Shaping a nanobody against an ASCH domain protein

The target is an ASCH domain-containing protein, or one domain of it. Its site combines hydrophobic residues on beta strands with a loop near the C-terminus that mixes charged and nonpolar side chains.

Target sequence: MKCLSVSQPYADLIIQGKKTVELRTWNTKFRGEFLVHAPLVIKTEVCKKLGIDKESLRTGVIIGRAELYDVKVYNTAKELKSDYSKHLASSEFLDHKYGFLLKNPKELRVPIPYKGSLGIF

Starting nanobody: QVQLVETGGGLVQAGGSLRLSCVASGGTFSIGAWGWFRQAPGKERDFVAGIILDFDTTYYQDSVKGRFTISRDNAKNTVYLQMNSLKPEDTAVYYCKAYVPPGPGSRRVKEVWGRGTLVTVSS

Here is the predicted structure of the unmutated complex.
């Protein structure tokens, strides 16, 4: 995996280093650097809860990179909620058992328009 | 205005090597994404190789992996494509592309293309 789509505002939070856990319903053996793609969809309710102006968010572009160094398995809602400060995810993600542990975020100074494959840019 | 100029094309025998250069002028290109594309006669323009200068991250079309290498020289505002073990099917016009910061009065990232340089690989 070389590129991962993350809905805003979570993509910006990853690149800013504020979100260090990305929740998924699936596991992966991939470890290493990946590009962060912000798709067109914005999770508006998350923006409201976190006080983020949705008009300031970048979409349809690759905004930076991060490194996936491990995957944590959450077996209970209590475990998941205890890491809220790391994943910043709303209650809609309670069924997401896998936390992708992220480090070394870096922002692109020139976002890259993304059309779904490496051959587009 | 930003311009990209490709050089280094020419006629080469199969198995040979060429190095293409893409020089940016009219601006500074120390960051952002650059790519090489090629267009064979009667075909669409296809991606060949790309580099994200911010991270030194490189990408290659499968058909050129291990034979072609993209690199950069920031001091010269230049991106290179080293093409080794050339095959007749590599014959094409090669184009350089970059995404550049928006100009004054614009908020959109701009796509810039060079004019192309012809590479002919004889059997």
């Amino acid at each position: 995996m070389k590129c991962l789509s993350v809905s805003q505002p979570y993509a910006d939070l990853i690149i800013q280093g504020k979100k260090t856990v990305e929740l998924r319903t699936w596991n992966t053996k991939f470890r290493g650097e990946f590009l962060v793609h912000a798709p067109l969809v914005i999770k508006t309710e998350v923006c409201k809860k976190l006080g983020i102006d949705k008009e300031s968010l970048r979409t349809g572009v690759i905004i930076g990179r991060a490194e996936l160094y491990d995957v944590k398995v959450y077996n209970t809602a209590k475990e998941l909620k205890s890491d809220y400060s790391k994943h910043l995810a709303s209650s809609e993600f309670l069924d997401h058992k896998y936390g992708f542990l992220l480090k070394n975020p870096k922002e692109l100074r020139v976002p890259i328009p993304y059309k779904g494959s490496l051959g587009i840019f | 205005q930003v311009q990209l100029v490709e050089t280094g094309g020419g006629l080469v025998q199969a198995g040979g090597s060429l190095r293409l250069s893409c020089v940016a002028s009219g601006g500074t290109f120390s960051i952002g994404a650059w790519g090489w594309f090629r267009q064979a006669p009667g075909k669409e323009r296809d991606f060949v190789a790309g580099i994200i200068l911010d991270f030194d991250t490189t990408y290659y079309q499968d058909s050129v992996k291990g034979r072609f290498t993209i690199s950069r020289d920031n001091a010269k505002n230049t991106v290179y494509l080293q093409m080794n073990s050339l095959k007749p099917e590599d014959t094409a016009v090669y184009y350089c592309k970059a995404y550049v910061p928006p100009g004054p009065g614009s908020r959109r990232v701009k796509e810039v293309w060079g004019r192309g340089t012809l590479v002919t690989v004889s059997s």

All structures and effects here come from computation, not from experiment. Residues are numbered sequentially along each chain, without an antibody scheme. Each variant is made from the best design so far, the incumbent, and compared with it.

Initially, the binder's CDR2 places Ile52 and Phe55 against target Leu35, while its Asp54 hydrogen-bonds to the backbone of target Arg109. CDR1 and CDR3 cover target Val110 and Ile112, and the binder's framework residues Phe37 and Phe47 meet target Phe121.

G50I+F55P+V109L is far less likely to bind, by the model. No reliable pose emerges. Proline removes a ring that lay across target Leu35, Gly64, Arg65 and Lys106 through Leu108, and it constrains the backbone. That is a plausible cause, although the added bulk at binder positions 50 and 109 may contribute.

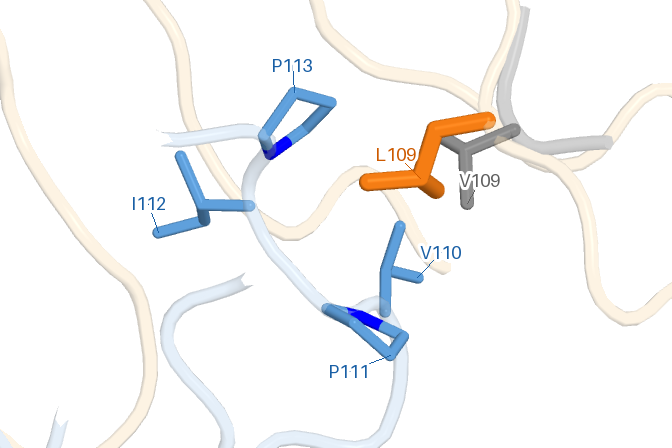
V109L, overlaid on the earlier pose near target Val110 and Pro113, with the old side chain gray, the new one orange and target residues blue. Dashes in these pictures mark polar contacts in a single prediction; only those that persist from model to model count as bonds in the text.

F55E+Y59L also makes predicted binding far less likely, and the binder cannot be placed with confidence. Two aromatic rings go together: glutamate brings a charge to the position facing target Leu35 and Leu108, and leucine replaces the tyrosine that touched target Phe121.

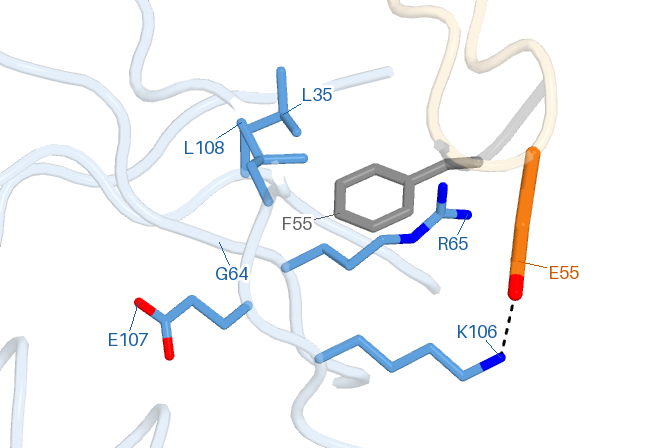
F55E beside target Leu35, Arg65 and Leu108.

I31T+D54E+V109P leaves the modelled chance of binding about the same, so the incumbent stays. Binder Glu54 preserves the hydrogen bond to the backbone of target Arg109. Binder Thr31 loses target Val110, while the new proline extends to target Pro111 and Pro113. Gains and losses may cancel.

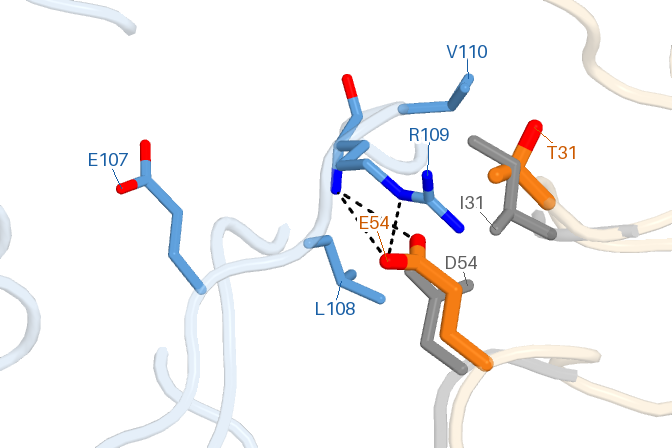
D54E and I31T with target Leu108, Arg109 and Val110.

The model finds F55M+Y59A+P101T less likely to bind. Methionine still reaches target Leu35, Arg65 and Leu108, but gives up Gly64, Lys106 and Glu107. The other mutated residues keep their partners, which suggests that a flexible hydrophobic chain covers this patch less well than a flat ring.

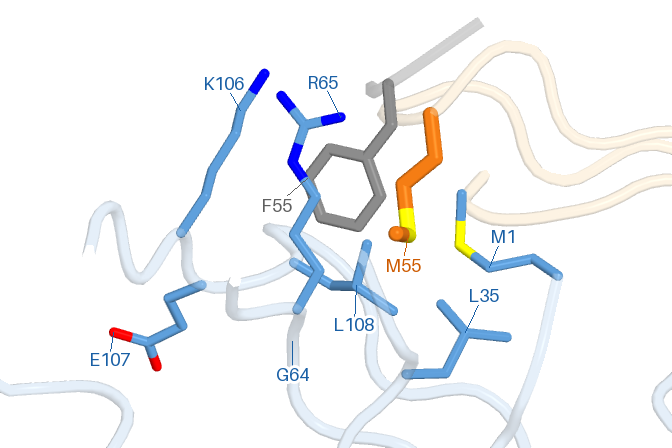
F55M among target Leu35, Gly64, Arg65 and Leu108.

With G50R+F55T+V100P, binding is predicted to be far less likely. There is no dependable complex to inspect. Threonine is probably too short to stand in for binder Phe55, but a bulky arginine near target Phe121 or a proline in CDR3 could also be responsible.

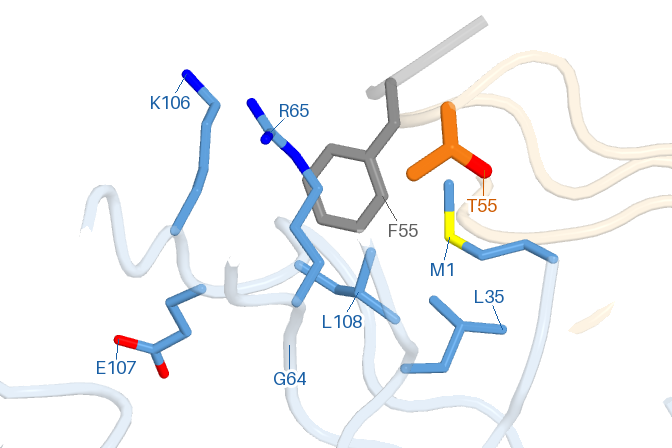
F55T facing target Leu35, Arg65 and Leu108.

A33S+L53V is more likely to bind, by the model, and becomes the incumbent. Binder Ser33 keeps target Ile112 but leaves Phe121, and binder Val53 only grazes target Arg109, against which the binder's Asp54 now rests. These small changes may let CDR2 settle differently, though the contacts offer no clear explanation.

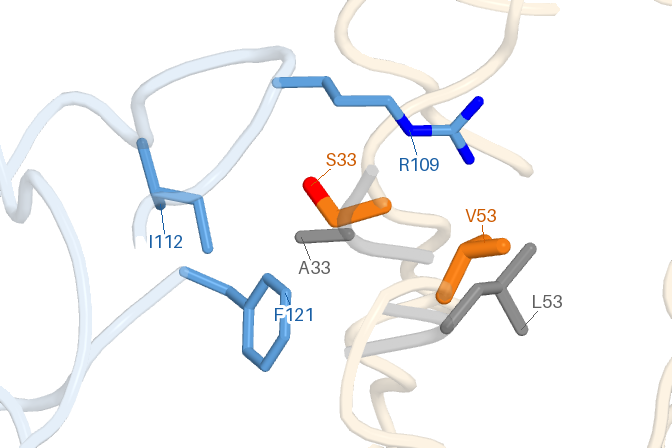
A33S and L53V with target Arg109, Ile112 and Phe121.

G32L+S33P+T57R lowers the predicted likelihood of binding. Binder Pro33 adds contact with target Val110, and binder Arg57 forms a salt bridge with target Glu33, yet the binder's Ile52 comes away from target Leu35. The additions may not repay that hydrophobic loss, or proline may strain CDR1.

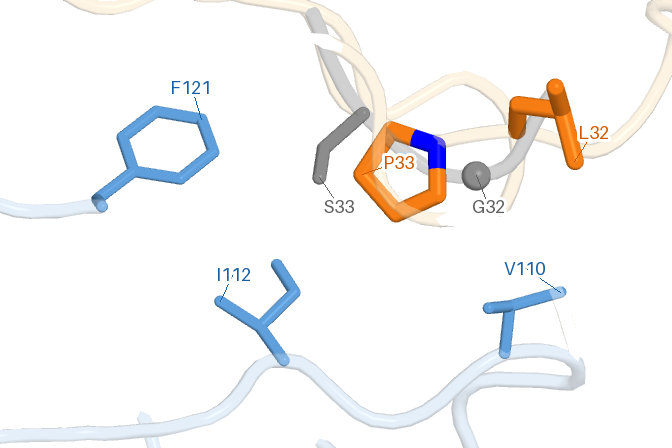
S33P and G32L near target Val110 and Ile112.

W34I+F55D is likewise less likely to bind in the model. The aspartate pairs with target Arg65, but the pose shifts, separating binder Ile52 from target Leu35 and both framework phenylalanines from target Phe121. A salt bridge seems a poor exchange for the ring's broad packing, although removing the binder's core tryptophan may also matter.

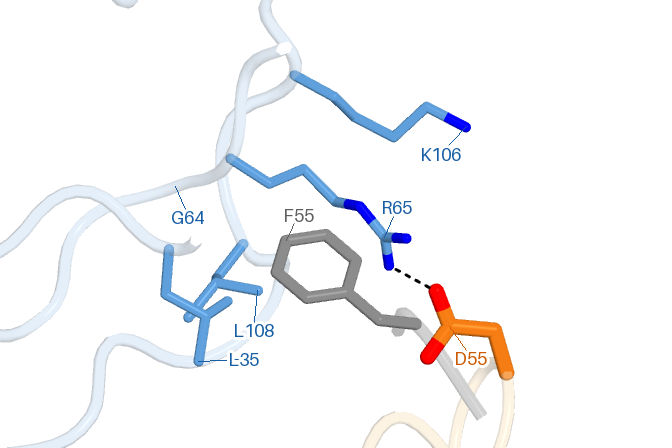
F55D beside target Leu35, Arg65 and Lys106.

For G32E+I52L+Y99I, the computed chance of binding falls. Binder Glu32 makes a salt bridge with target Arg109, and the other two mutated residues retain their partners. However, the binder moves, losing its framework contacts with target Phe121 and a hydrogen bond to target Lys106. No single mutation can be blamed.

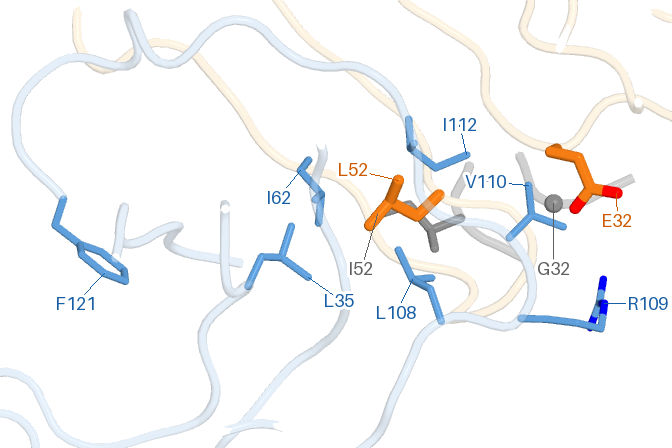
I52L and G32E with target Leu35, Arg109, Val110 and Ile112.

G32L+G50W+Y99F comes out of the model less likely to bind. Both new rings reach target Phe121, and the leucine meets target Val110. Meanwhile binder Ser33 loses target Ile112, and binder Asp54 loses its hydrogen bond to target Lys106. Filling the space beside two glycines may displace existing interactions.

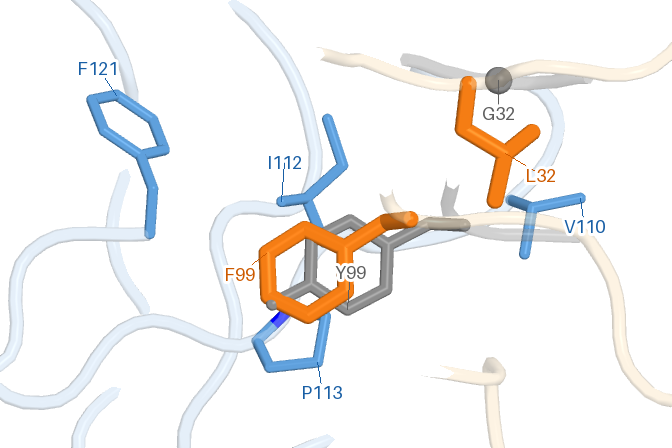
Y99F and G32L near target Val110, Pro113 and Phe121.

G32I+Y59I+Y99I makes binding less likely, by the model. In a shifted pose, binder Ile32 rests on target Val110, and binder position 59 trades target Met1, Ile120 and Phe121 for Leu35. Binder Ile99 only brushes target Pro113. Compact isoleucines seem unable to span the surfaces that the tyrosines covered in this combination.

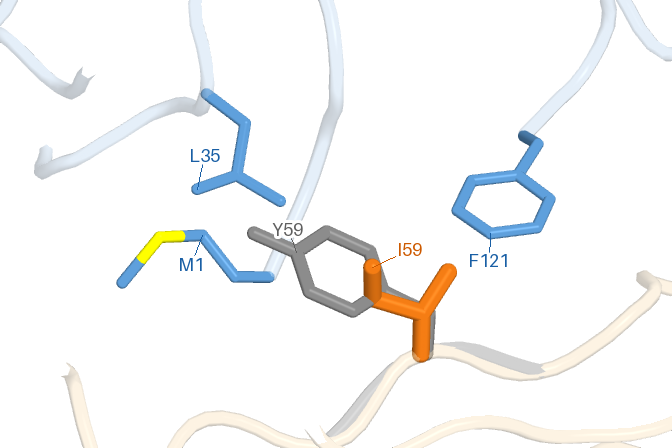
Y59I near target Met1, Leu35 and Phe121, with the old binder overlaid on the new pose.

G32A+D54E+T57A raises the predicted likelihood of binding, and all three mutations are carried forward. The alanines settle against target Val110 and Met1, while binder Glu54 holds the backbone of target Arg109. The pose shifts: binder Ile52 gains target Ile62 and Leu108, and binder Phe47 exchanges target Phe121 for Tyr114. Since D54E also appeared in a neutral variant, the gain may depend on the alanines or on the combination.

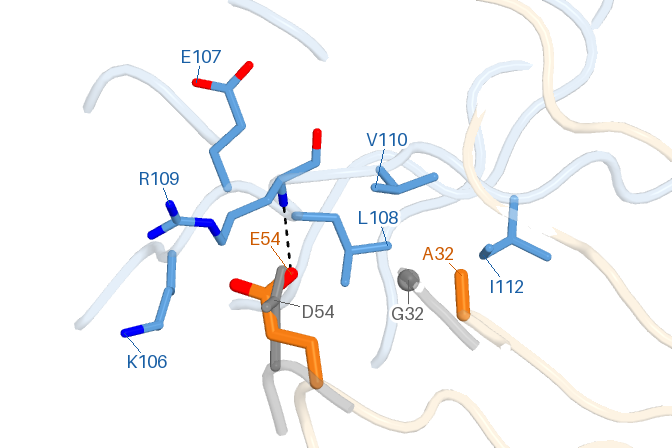
D54E and G32A along target Leu108, Arg109 and Val110.

By the model, S33Y+I52F+V109Y is far less likely to bind. It yields no trustworthy pose. All three side chains grow, and binder Ser33 and Ile52 already sat against the target, at Ile112 and at Leu35, Ile62 and Leu108 respectively. Crowding is a reasonable inference.

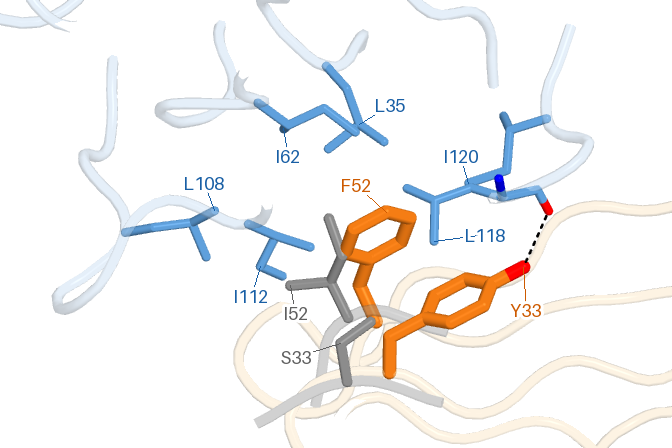
I52F and S33Y among target Leu35, Ile62, Leu108 and Ile112.

A32S+Y59H+P102L is about as likely to bind as the incumbent in the model, and is not retained. As the pose shifts, binder position 59 leaves target Leu35, Ile62 and Tyr114 for Phe121, and the serine only skims target Val110. A new salt bridge from binder Arg107 to target Glu107 may compensate, though it brings that arginine near the like charge of target Arg58.

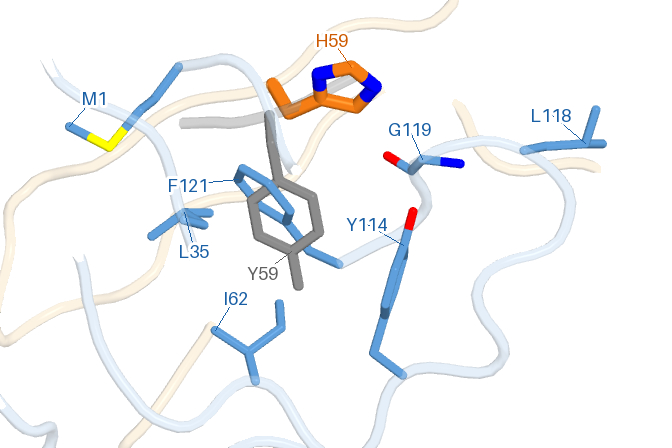
Y59H with target Leu35, Ile62, Tyr114 and Phe121.

A32S+F55L+A57P sharply reduces the modelled chance of binding, leaving the pose unresolved. A32S was tolerated in the previous variant, so suspicion falls on CDR2. Leucine lacks the flat face of binder Phe55, and proline may distort the backbone next to target Met1.

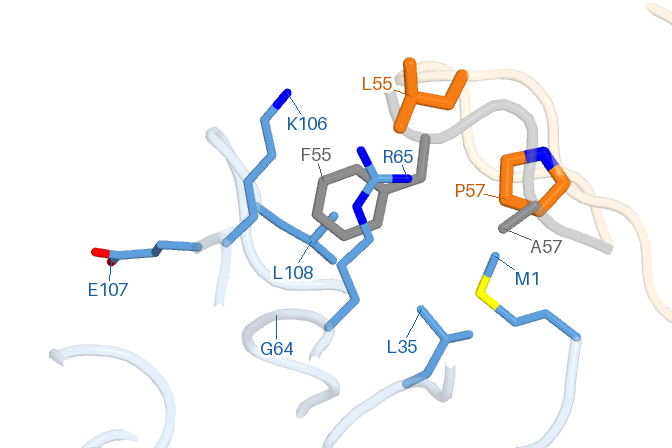
F55L and A57P near target Met1, Leu35 and Arg65.

A32P+I52D is also far less likely to bind, according to the model, which finds no convincing placement. Aspartate would bury a charge among target Leu35, Ile62 and Leu108, probably at a high cost in lost hydration. The proline may additionally disturb CDR1 beside target Val110.

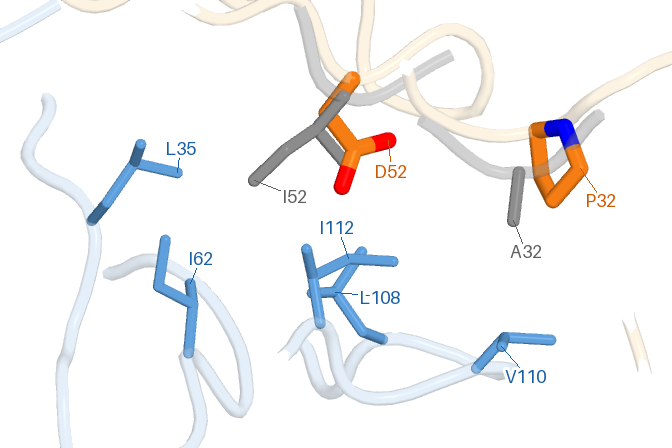
I52D and A32P, overlaid on the earlier pose near target Leu35, Ile62, Leu108 and Val110.

The model makes I31T+P102R+V109G more likely to bind, and it becomes the incumbent. None of the new residues touches the target steadily. Instead, binder Arg107 gains a salt bridge to target Glu107 and a hydrogen bond from its backbone to target Arg58, while binder Tyr99 moves from target Ile112 to Val110. The benefit appears indirect, perhaps because glycine lets CDR3 rearrange, but no mutation is tested alone.

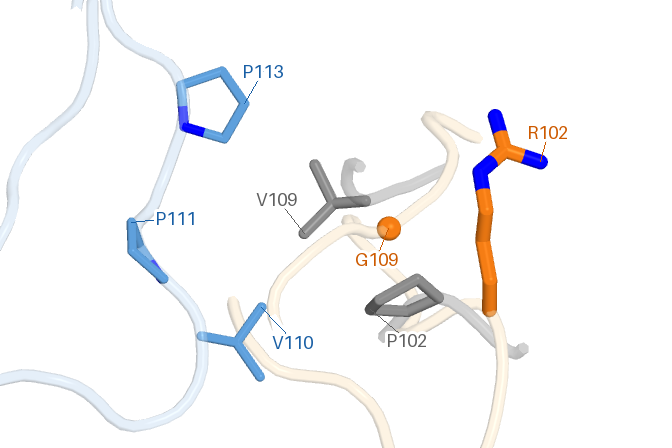
V109G and P102R near target Val110, Pro111 and Pro113.

With A32M+S33M+F55Y, predicted binding becomes far less likely, and no pose is secure. Tyrosine keeps the ring but adds a hydroxyl that may not fit near target Gly64 and Arg65. The methionines could equally crowd target Val110 and Ile112.

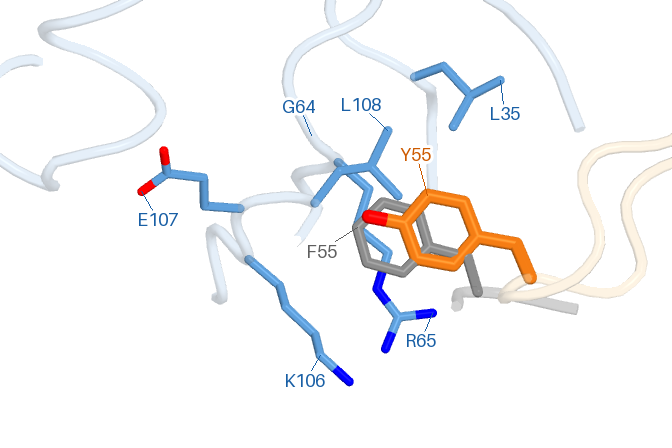
F55Y beside target Leu35, Gly64, Arg65 and Leu108.

The best design overall carries I31T+G32A+A33S+L53V+D54E+T57A+P102R+V109G. By the model, it is far more likely to bind than the starting nanobody, and its interface is predicted with confidence.

Final nanobody: QVQLVETGGGLVQAGGSLRLSCVASGGTFSTASWGWFRQAPGKERDFVAGIIVEFDATYYQDSVKGRFTISRDNAKNTVYLQMNSLKPEDTAVYYCKAYVPRGPGSRRGKEVWGRGTLVTVSS

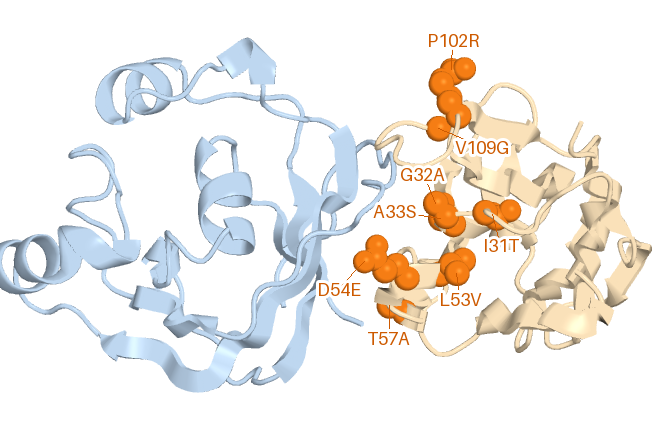
The final complex, with the target pale blue, the binder pale orange and side chains that differ from the start as orange spheres.

The predictions favor a hydrophobic center supplied by the binder's CDR2: Phe55 across target Leu35, Gly64, Arg65, Lys106 and Leu108, with binder Ile52 and Tyr59 against target Leu35 and Ile62. Beside it, Glu or Asp at binder position 54 bonds to the backbone of target Arg109. Small residues at binder positions 32, 33 and 57 fit against target Val110, Ile112 and Met1. In CDR3, Tyr99 and Pro101 cover target Val110, and binder Arg107 engages target Glu107 and the adjoining backbone. Contact with target Phe121 appears dispensable.

The predictions disfavor every variant that replaces binder Phe55 or Ile52, as well as those with bulk at binder positions 32, 33 or 50, or proline in CDR1 or CDR2. These mutations always come with others, so their individual costs remain inferences. New salt bridges appear most useful when the hydrophobic center stays intact.